Researcher: The target is an ester cyclase, possibly just one domain of it, and the binder is a nanobody.

Target sequence: MDTIEKNKQTVIAFIQAMFTQGDLSAADTYLAADFVDHDPPLGFGGRDGLRDAAATFRVAFPDWHSDLMFLVAENDLVVEQFVASGTHQGEVMGVPGDGRTVTLPGINIFRLRDGRIVERWGRLDELGLLRQLGLVPTPVEA

Starting nanobody: QVQLVESGGGLVQVGGSLRLSCVVSGSDIILSTLGWYRQAPGKRREMVADINWFLVTKYAGSVKGRFTISRDNAKKTSYLQMNNVKPEDTGVYYCRLSRYTEYWGQGTQVTVSS

Modelled complex:
């Protein structure tokens, strides 16, 4: 298996373990010690920040999972487009869960080195998530 | 353009309390992390407290249990409640707003006197 295919498999395994299976030890298995998150999902960086973001989401959405839509790679970069989803059961921003299903579409870009993820960029539809939860105003349609 | 304006600094006696405010203009803050940092003379700027958009907070060990960060998204405002202040809390306190880019306020001086 060439390096690009190994890198794709590493990203798939990482996402499955941490964001679908809830195995927070995946942060130590797949992320390098010097991992840099350029777009931390909850604003706290590094390996610990991404692990803590995954843990925080699973408290609110115990069945959180991430479905892969597209995966492309070139050189040492892997890009995954996904739709994550879960059921709002735990408290979010002071609001108790009401059992609604929510979705979070997004794109992750990972750089790998020596079989480990060393950098991440991300663009997630967090505003869309907050709207589905009723935590921000919905735009008025024209 | 984005501007952050701190207020509420000043002189406070050891063991006293002070509340800092930071008003953000030129951007919403809904998905941003808000923070307070401080710098004493001759030292590096250090994190004091952060609060993310999910309302998770982090504190420096030296202030945990004494300081509280909060946010009011409707007022675009961050607050730092400083209780039981100590001489080592003296410094210039800076408000920080970050998501894809970080922004800083001009700072407000806090001086703890005995």
């Amino acid at each position: 298996m060439d390096t690009i295919e190994k890198n794709k498999q590493t990203v798939i395994a990482f996402i499955q373990a941490m964001f679908t299976q809830g195995d927070l030890s995946a942060a130590d298995t797949y992320l390098a010690a010097d991992f840099v998150d350029h777009d931390p999902p909850l604003g706290f960086g590094g390996r610990d920040g991404l692990r803590d973001a995954a843990a925080t989401f699973r408290v609110a959405f115990p069945d959180w999972h991430s479905d892969l839509m597209f995966l492309v790679a070139e050189n040492d970069l892997v890009v995954e487009q996904f739709v994550a989803s879960g059921t709002h059961q735990g408290e979010v921003m002071g609001v108790p869960g009401d059992g609604r299903t929510v979705t979070l579409p997004g794109i992750n870009i990972f750089r790998l080195r020596d079989g480990r993820i060393v950098e991440r960029w991300g663009r997630l539809d967090e505003l869309g998530l907050l709207r589905q939860l009723g935590l921000v105003p919905t735009p008025v349609e024209a | 353009q984005v501007q952050l304006v701190e207020s509420g600094g000043g002189l406070v006696q050891v063991g006293g309390s002070l509340r800092l405010s930071c008003v953000v203009s030129g951007s919403d803050i809904i998905l941003s992390t808000l923070g307070w940092y401080r710098q004493a003379p001759g030292k590096r700027r250090e994190m004091v407290a952060d609060i993310n958009w999910f309302l998770v907070t982090k504190y420096a060990g030296s202030v945990k249990g004494r300081f509280t960060i909060s946010r009011d998204n409707a007022k675009k405002t961050s607050y730092l409640q400083m209780n039981n202040v100590k001489p080592e809390d003296t410094g210039v306190y800076y408000c920080r707003l970050s998501r894809y880019t970080e922004y800083w306020g001009q700072g407000t001086q806090v001086t703890v006197s005995s």

Numbering runs sequentially along each chain rather than following an antibody scheme. Where is the site?

Modeller: It spans the target's loop from Asp39 to Phe44, another loop around Met93, a strand carrying Arg123, and helices bearing Thr56 and Glu126. All structures and binding effects here are computed, not measured.

Researcher: Binder Thr33 in CDR1 grazes target Leu42, Gly43 and Phe44. Asn52 in CDR2 touches Leu42 and Phe44 and hydrogen-bonds to the Leu42 backbone. Is the T33M/N52I variant a stronger binder than the starting design?

Modeller: No, it is predicted to be far weaker, with no reliable placement. Isoleucine's side chain cannot make that hydrogen bond, though either substitution could be responsible.

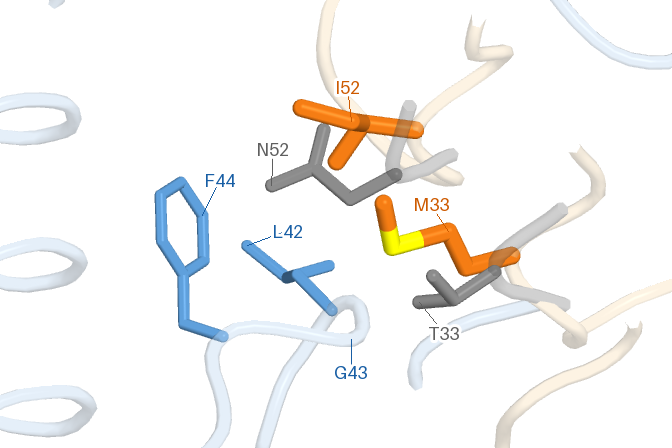
T33M/N52I beside target Leu42, Gly43 and Phe44, with old side chains gray, new ones orange and target residues blue. Only one of the repeated predictions is pictured each time, with dashes for its possible hydrogen bonds; the description keeps to bonds found in a majority of the models.

Researcher: Binder Ser32 in CDR1 and Thr101 in CDR3 make no lasting target contact. How would binding shift with S32Y/T101D?

Modeller: It is predicted to strengthen, making this the baseline, the best design so far. Neither new residue steadily touches the target, although binder Phe54 now reaches target Ala60. The effect may be indirect, through loop shape.

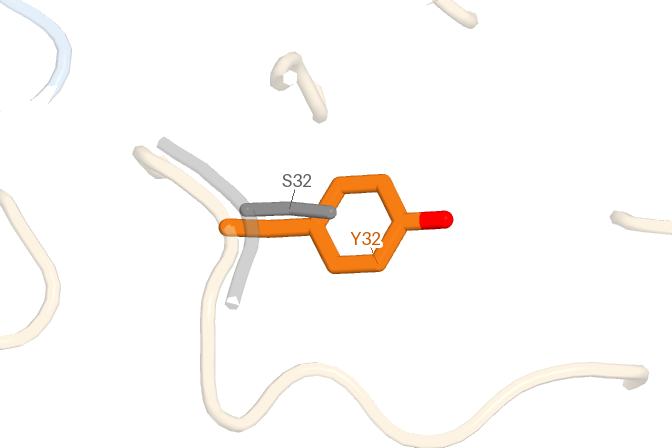
S32Y, with no target residue close enough to draw.

Researcher: In that baseline, CDR1's Ile30 rests against target Val136. What would you expect from I30T?

Modeller: Weaker predicted binding. Threonine only skims target Leu130, and is probably too small and polar for this greasy patch.

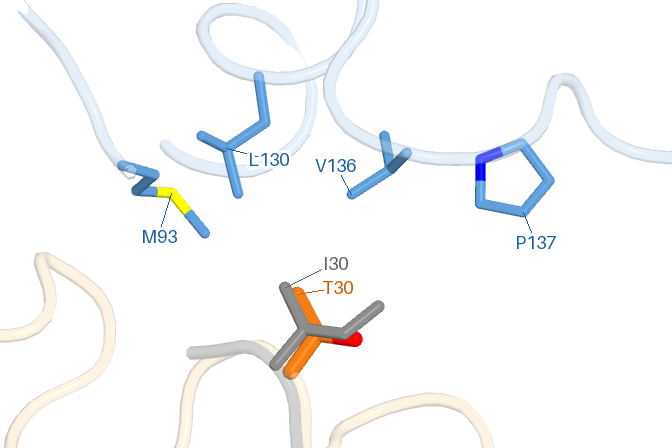
I30T near target Met93, Leu130, Val136 and Pro137.

Researcher: Binder Leu31 meets target Glu126, Leu127 and Leu130, while Tyr100 in CDR3 meets Asp39 and Arg123. Could L31G/Y100N weaken the interaction?

Modeller: Yes, greatly, in the prediction. No dependable binding arrangement emerges, perhaps because two sizeable contact surfaces shrink at once.

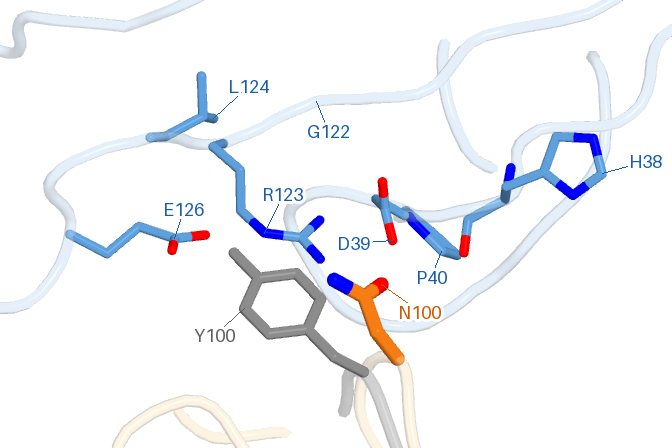
Y100N laid onto the earlier design's pose, near target Asp39, Arg123 and Glu126.

Researcher: Binder Ile30 touches target Val136, and CDR2's Leu55 touches Met93. How does I30D/L55A affect the thermodynamic favourability of binding?

Modeller: The computed favourability drops sharply, and the placement becomes uncertain. A charge among nonpolar neighbours and a shortened side chain at Met93 could both cost hydrophobic contact.

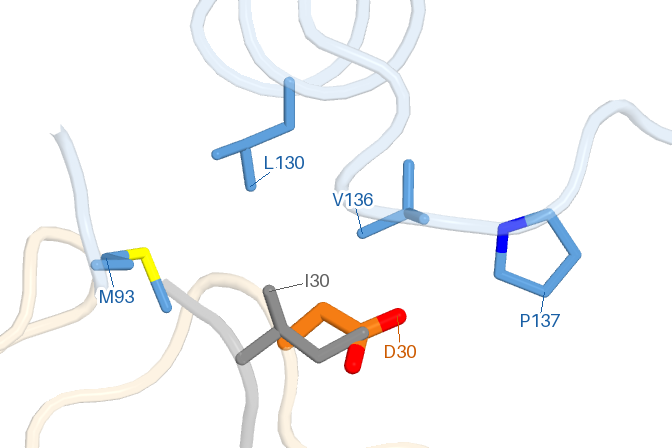
I30D near target Met93, Leu130, Val136 and Pro137.

Researcher: CDR2's Phe54 contacts target Leu42, Thr56, Phe57, Ala60 and Val92. Is the F54M variant stronger than the baseline?

Modeller: Yes, it is predicted to be stronger and becomes the baseline. Methionine keeps only Leu42, Thr56 and Val92, so a longer list of neighbours need not be better. Its flexible chain may fit this mostly nonpolar recess more comfortably than a rigid ring.

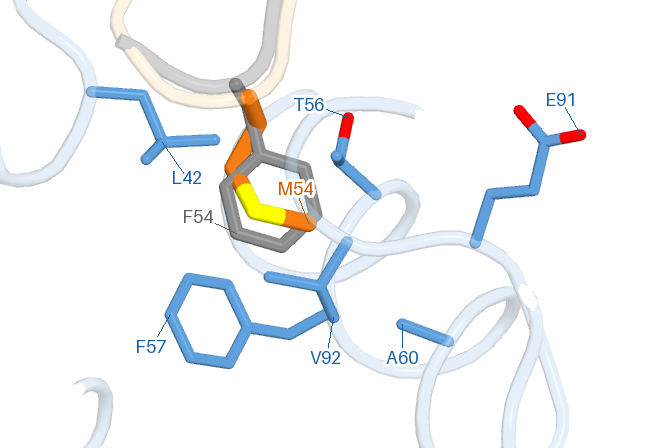
F54M among target Leu42, Thr56, Phe57, Ala60 and Val92.

Researcher: Binder Thr33 brushes the target's Leu42 loop, and Leu55 lies against Met93. How would binding shift with T33W/L55Q?

Modeller: It would likely weaken greatly, with no convincing docked structure. Tryptophan may crowd the loop, and polar glutamine may suit Met93 poorly.

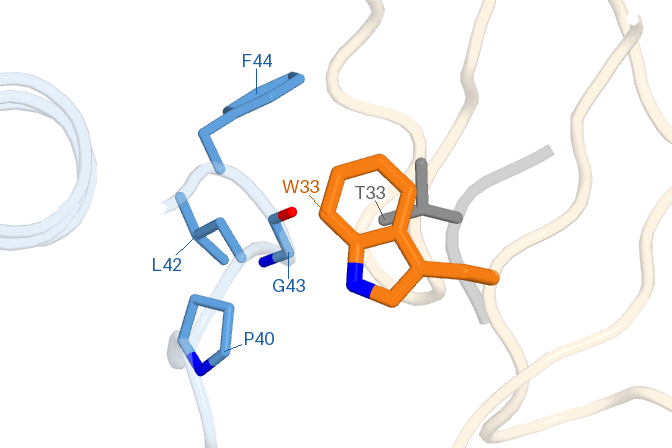
T33W beside target Pro40, Leu42, Gly43 and Phe44.

Researcher: Binder Ile30 contacts target Val136, and CDR2's Lys58 lies along Phe44. What should I30V/K58R do?

Modeller: Weaken predicted binding considerably. Valine only grazes Leu130 and Val136, while arginine still meets Phe44. Target Phe57 trades contact with binder Trp53 for Met54. These modest changes don't readily explain so large a loss.

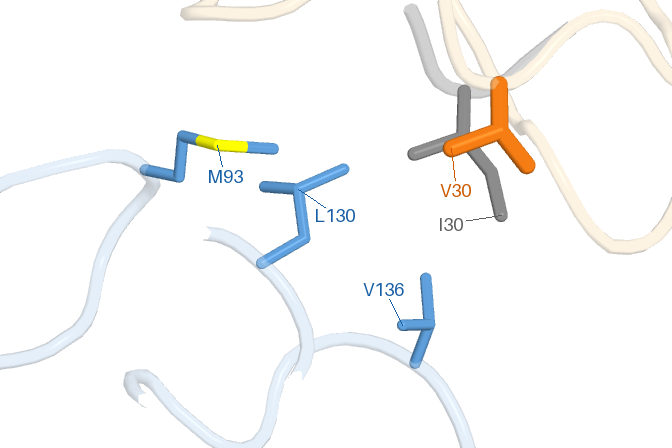
I30V near target Met93, Leu130 and Val136.

Researcher: Binder Thr33 has only light contact with target Leu42, Gly43 and Phe44. Could T33S alone weaken the interaction?

Modeller: Yes, a large loss is predicted, even though serine gains a hydrogen bond to the Leu42 backbone. Threonine's methyl group may provide nonpolar packing that matters more than the bond.

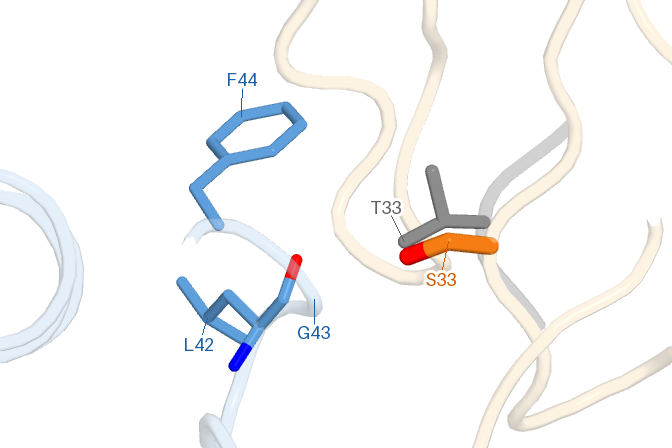
T33S beside target Leu42, Gly43 and Phe44.

Researcher: CDR2's Asp50 sits against target Phe44, and binder Tyr100 against Asp39 and Arg123. How does D50Y/Y100D affect the favourability of binding?

Modeller: It falls steeply in the prediction, leaving no trustworthy pose. Tyrosine may be too bulky beside Phe44, and the new aspartate could repel Asp39.

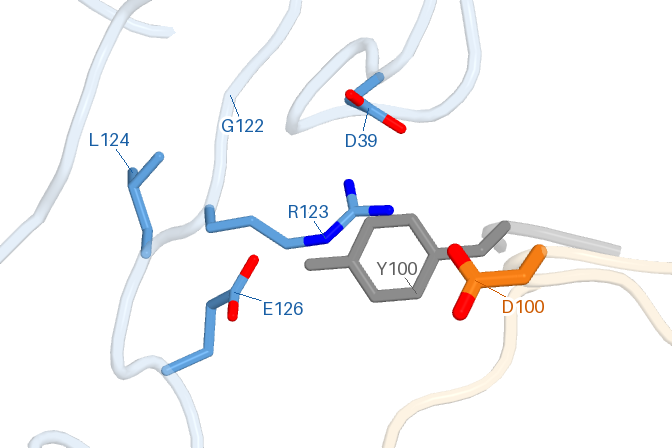
Y100D near target Asp39, Arg123 and Glu126.

Researcher: Binder Ile30 touches target Val136, and CDR3's Arg99 forms a salt bridge with Glu126. Is the I30V/R99F variant stronger than the baseline?

Modeller: No, it is predicted to be much weaker and cannot be placed reliably. Phenylalanine cannot form the salt bridge, but both weakened variants containing I30V leave that substitution under suspicion too.

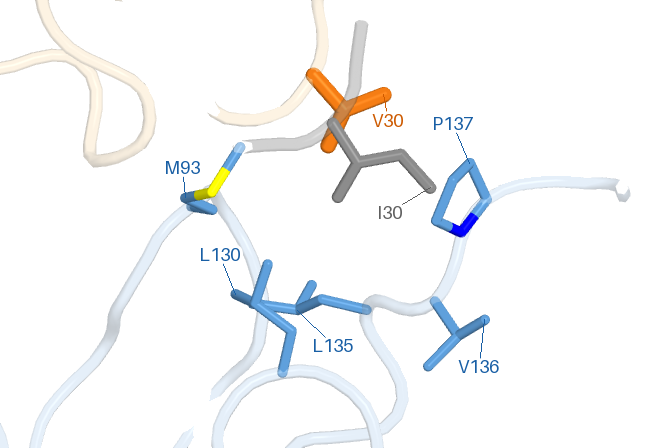
I30V near target Met93, Leu130, Leu135 and Val136.

Researcher: Binder Asn52 hydrogen-bonds to the target's Leu42 backbone, and Leu55 contacts Met93. How would binding shift with N52M/L55I?

Modeller: It is expected to weaken sharply, with the pose unresolved. As with N52I, a hydrogen-bonding side chain disappears, though isoleucine's different branching at 55 may also matter.

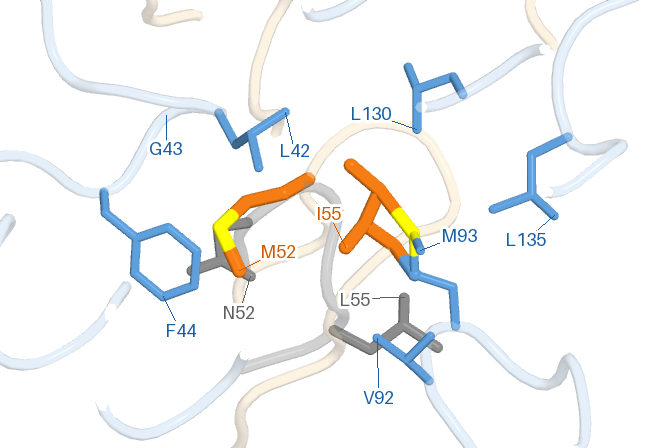
N52M/L55I near target Leu42, Phe44, Val92 and Met93.

Researcher: Binder Thr33 skims target Leu42, Gly43 and Phe44, and Asp50 also meets Phe44. What would you expect from T33L/D50G?

Modeller: Stronger predicted binding, so both enter the baseline. Leucine settles against Gly43 and Phe44, while Gly50 only brushes Phe44 and binder Val56 loses it. Removing aspartate may make room for leucine and take a charge away from the aromatic ring, but the two effects cannot be separated.

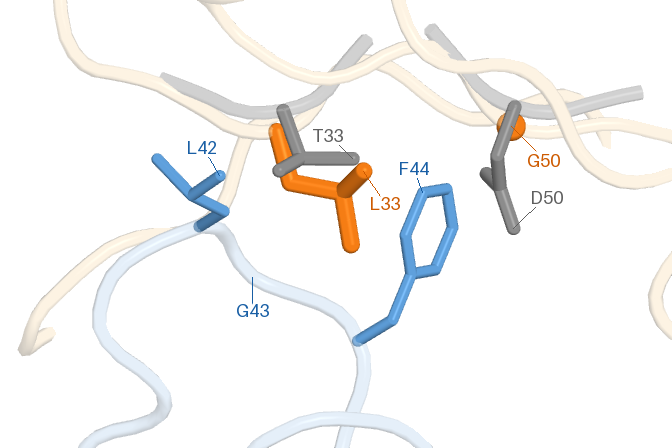
T33L/D50G beside target Leu42, Gly43 and Phe44.

Researcher: Binder Gly50 now grazes target Phe44, and Lys58 rests on it. Could G50S/K58S weaken the interaction?

Modeller: Yes, it likely does. Ser50 still grazes the ring and Ser58 still contacts it. Serine may cover it less well than lysine's long carbon chain, or crowd position 50.

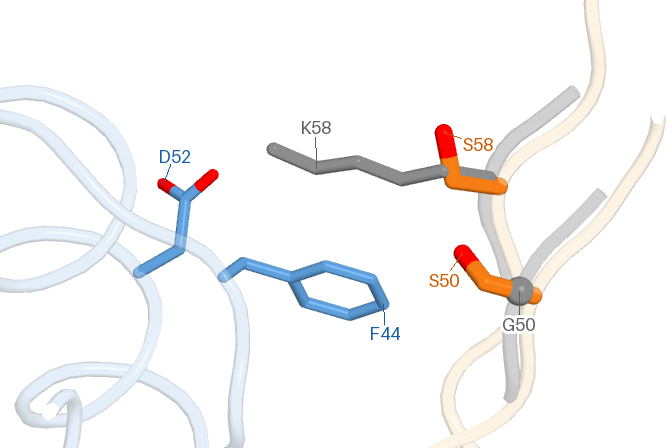
G50S/K58S near target Phe44 and Asp52.

Researcher: Binder Leu33 contacts target Gly43 and Phe44, and Tyr100 contacts Asp39 and Arg123. How does L33M/Y100D affect the favourability of binding?

Modeller: The computed favourability goes down a long way. Methionine keeps leucine's partners. Aspartate forms a salt bridge with Arg123 but sits close to the like-charged Asp39, so repulsion and the missing ring may outweigh the bridge.

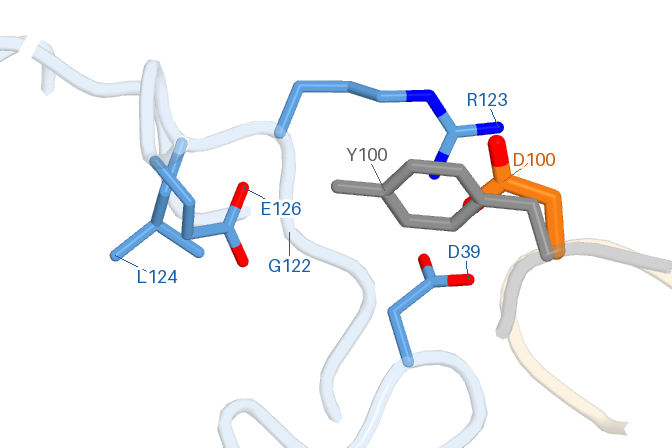
Y100D near target Asp39, Arg123 and Glu126.

Researcher: In this baseline, binder Ile30 lightly touches target Met93 and Leu130, while Leu55 lies against Met93. Is the I30G/L55F variant stronger?

Modeller: No, it is predicted to be weaker. Phenylalanine keeps the Met93 contact, and glycine only brushes Met93. Lost hydrophobic bulk at 30 would echo I30T, though the ring could also fit poorly.

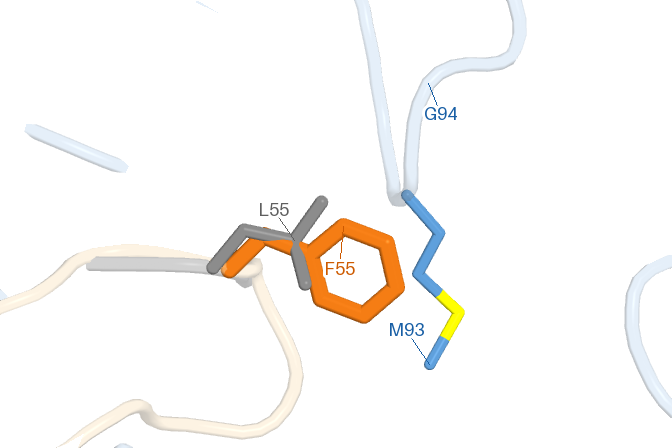
L55F beside target Met93 and Gly94.

Researcher: Binder Leu31 touches target Glu126, Leu127 and Leu130. How would binding shift with L31V?

Modeller: It would probably not shift, and the baseline keeps leucine. Valine retains only Glu126, but binder Ile30 reaches Leu127, and Arg99 and Tyr100 gain hydrogen bonds to the target's Leu124 backbone. These gains may offset the loss.

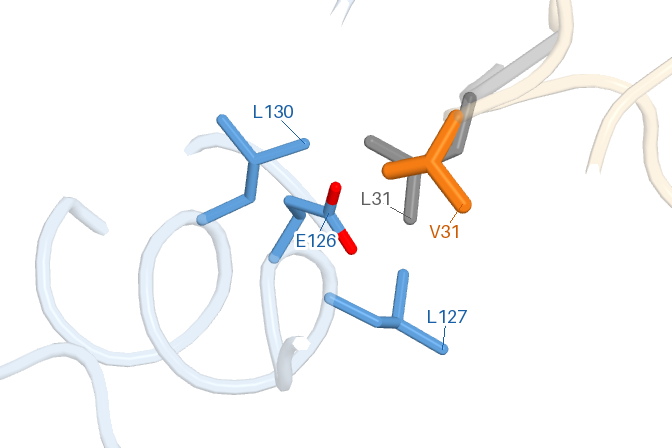
L31V beside target Glu126, Leu127 and Leu130.

Researcher: Which design is best overall?

Modeller: The one carrying S32Y/T33L/D50G/F54M/T101D. It is predicted to bind far better than the start, with a confidently modelled interface.

Final nanobody: QVQLVESGGGLVQVGGSLRLSCVVSGSDIILYLLGWYRQAPGKRREMVAGINWMLVTKYAGSVKGRFTISRDNAKKTSYLQMNNVKPEDTGVYYCRLSRYDEYWGQGTQVTVSS

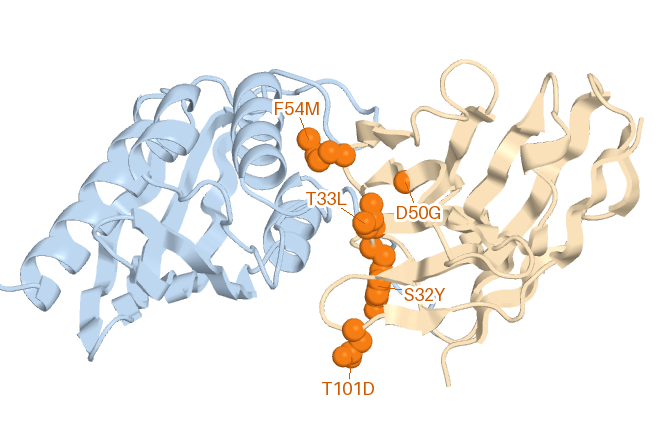
The final complex, with the target pale blue, the binder pale orange and side chains differing from the start as orange spheres.

Researcher: What does this target want from a binder?

Modeller: The predictions favor nonpolar cover around a few polar anchors. Binder Leu33, paired with a small Gly50, covers target Phe44 alongside Lys58. Flexible Met54 fits between target Leu42, Thr56 and Val92, and Leu55 meets Met93. Position 30 prefers isoleucine, while 31 accepts leucine or valine against the Glu126 helix. Tyr32 and Asp101 help as a pair, without steady contact.

They also favor keeping binder Asn52's hydrogen bond to Leu42, Arg99's salt bridge to Glu126, and Tyr100's ring by Asp39 and Arg123, although these positions change only in paired substitutions. Binder Trp53, never varied, bonds to the target's Pro41 backbone and touches Leu42, Phe57, Glu126 and Leu130.

They disfavor small or polar residues at 30, serine at 33 and, less certainly, large rings at 33 or 50 and negative charge at 100. A new hydrogen bond or salt bridge does not necessarily repay the packing it replaces.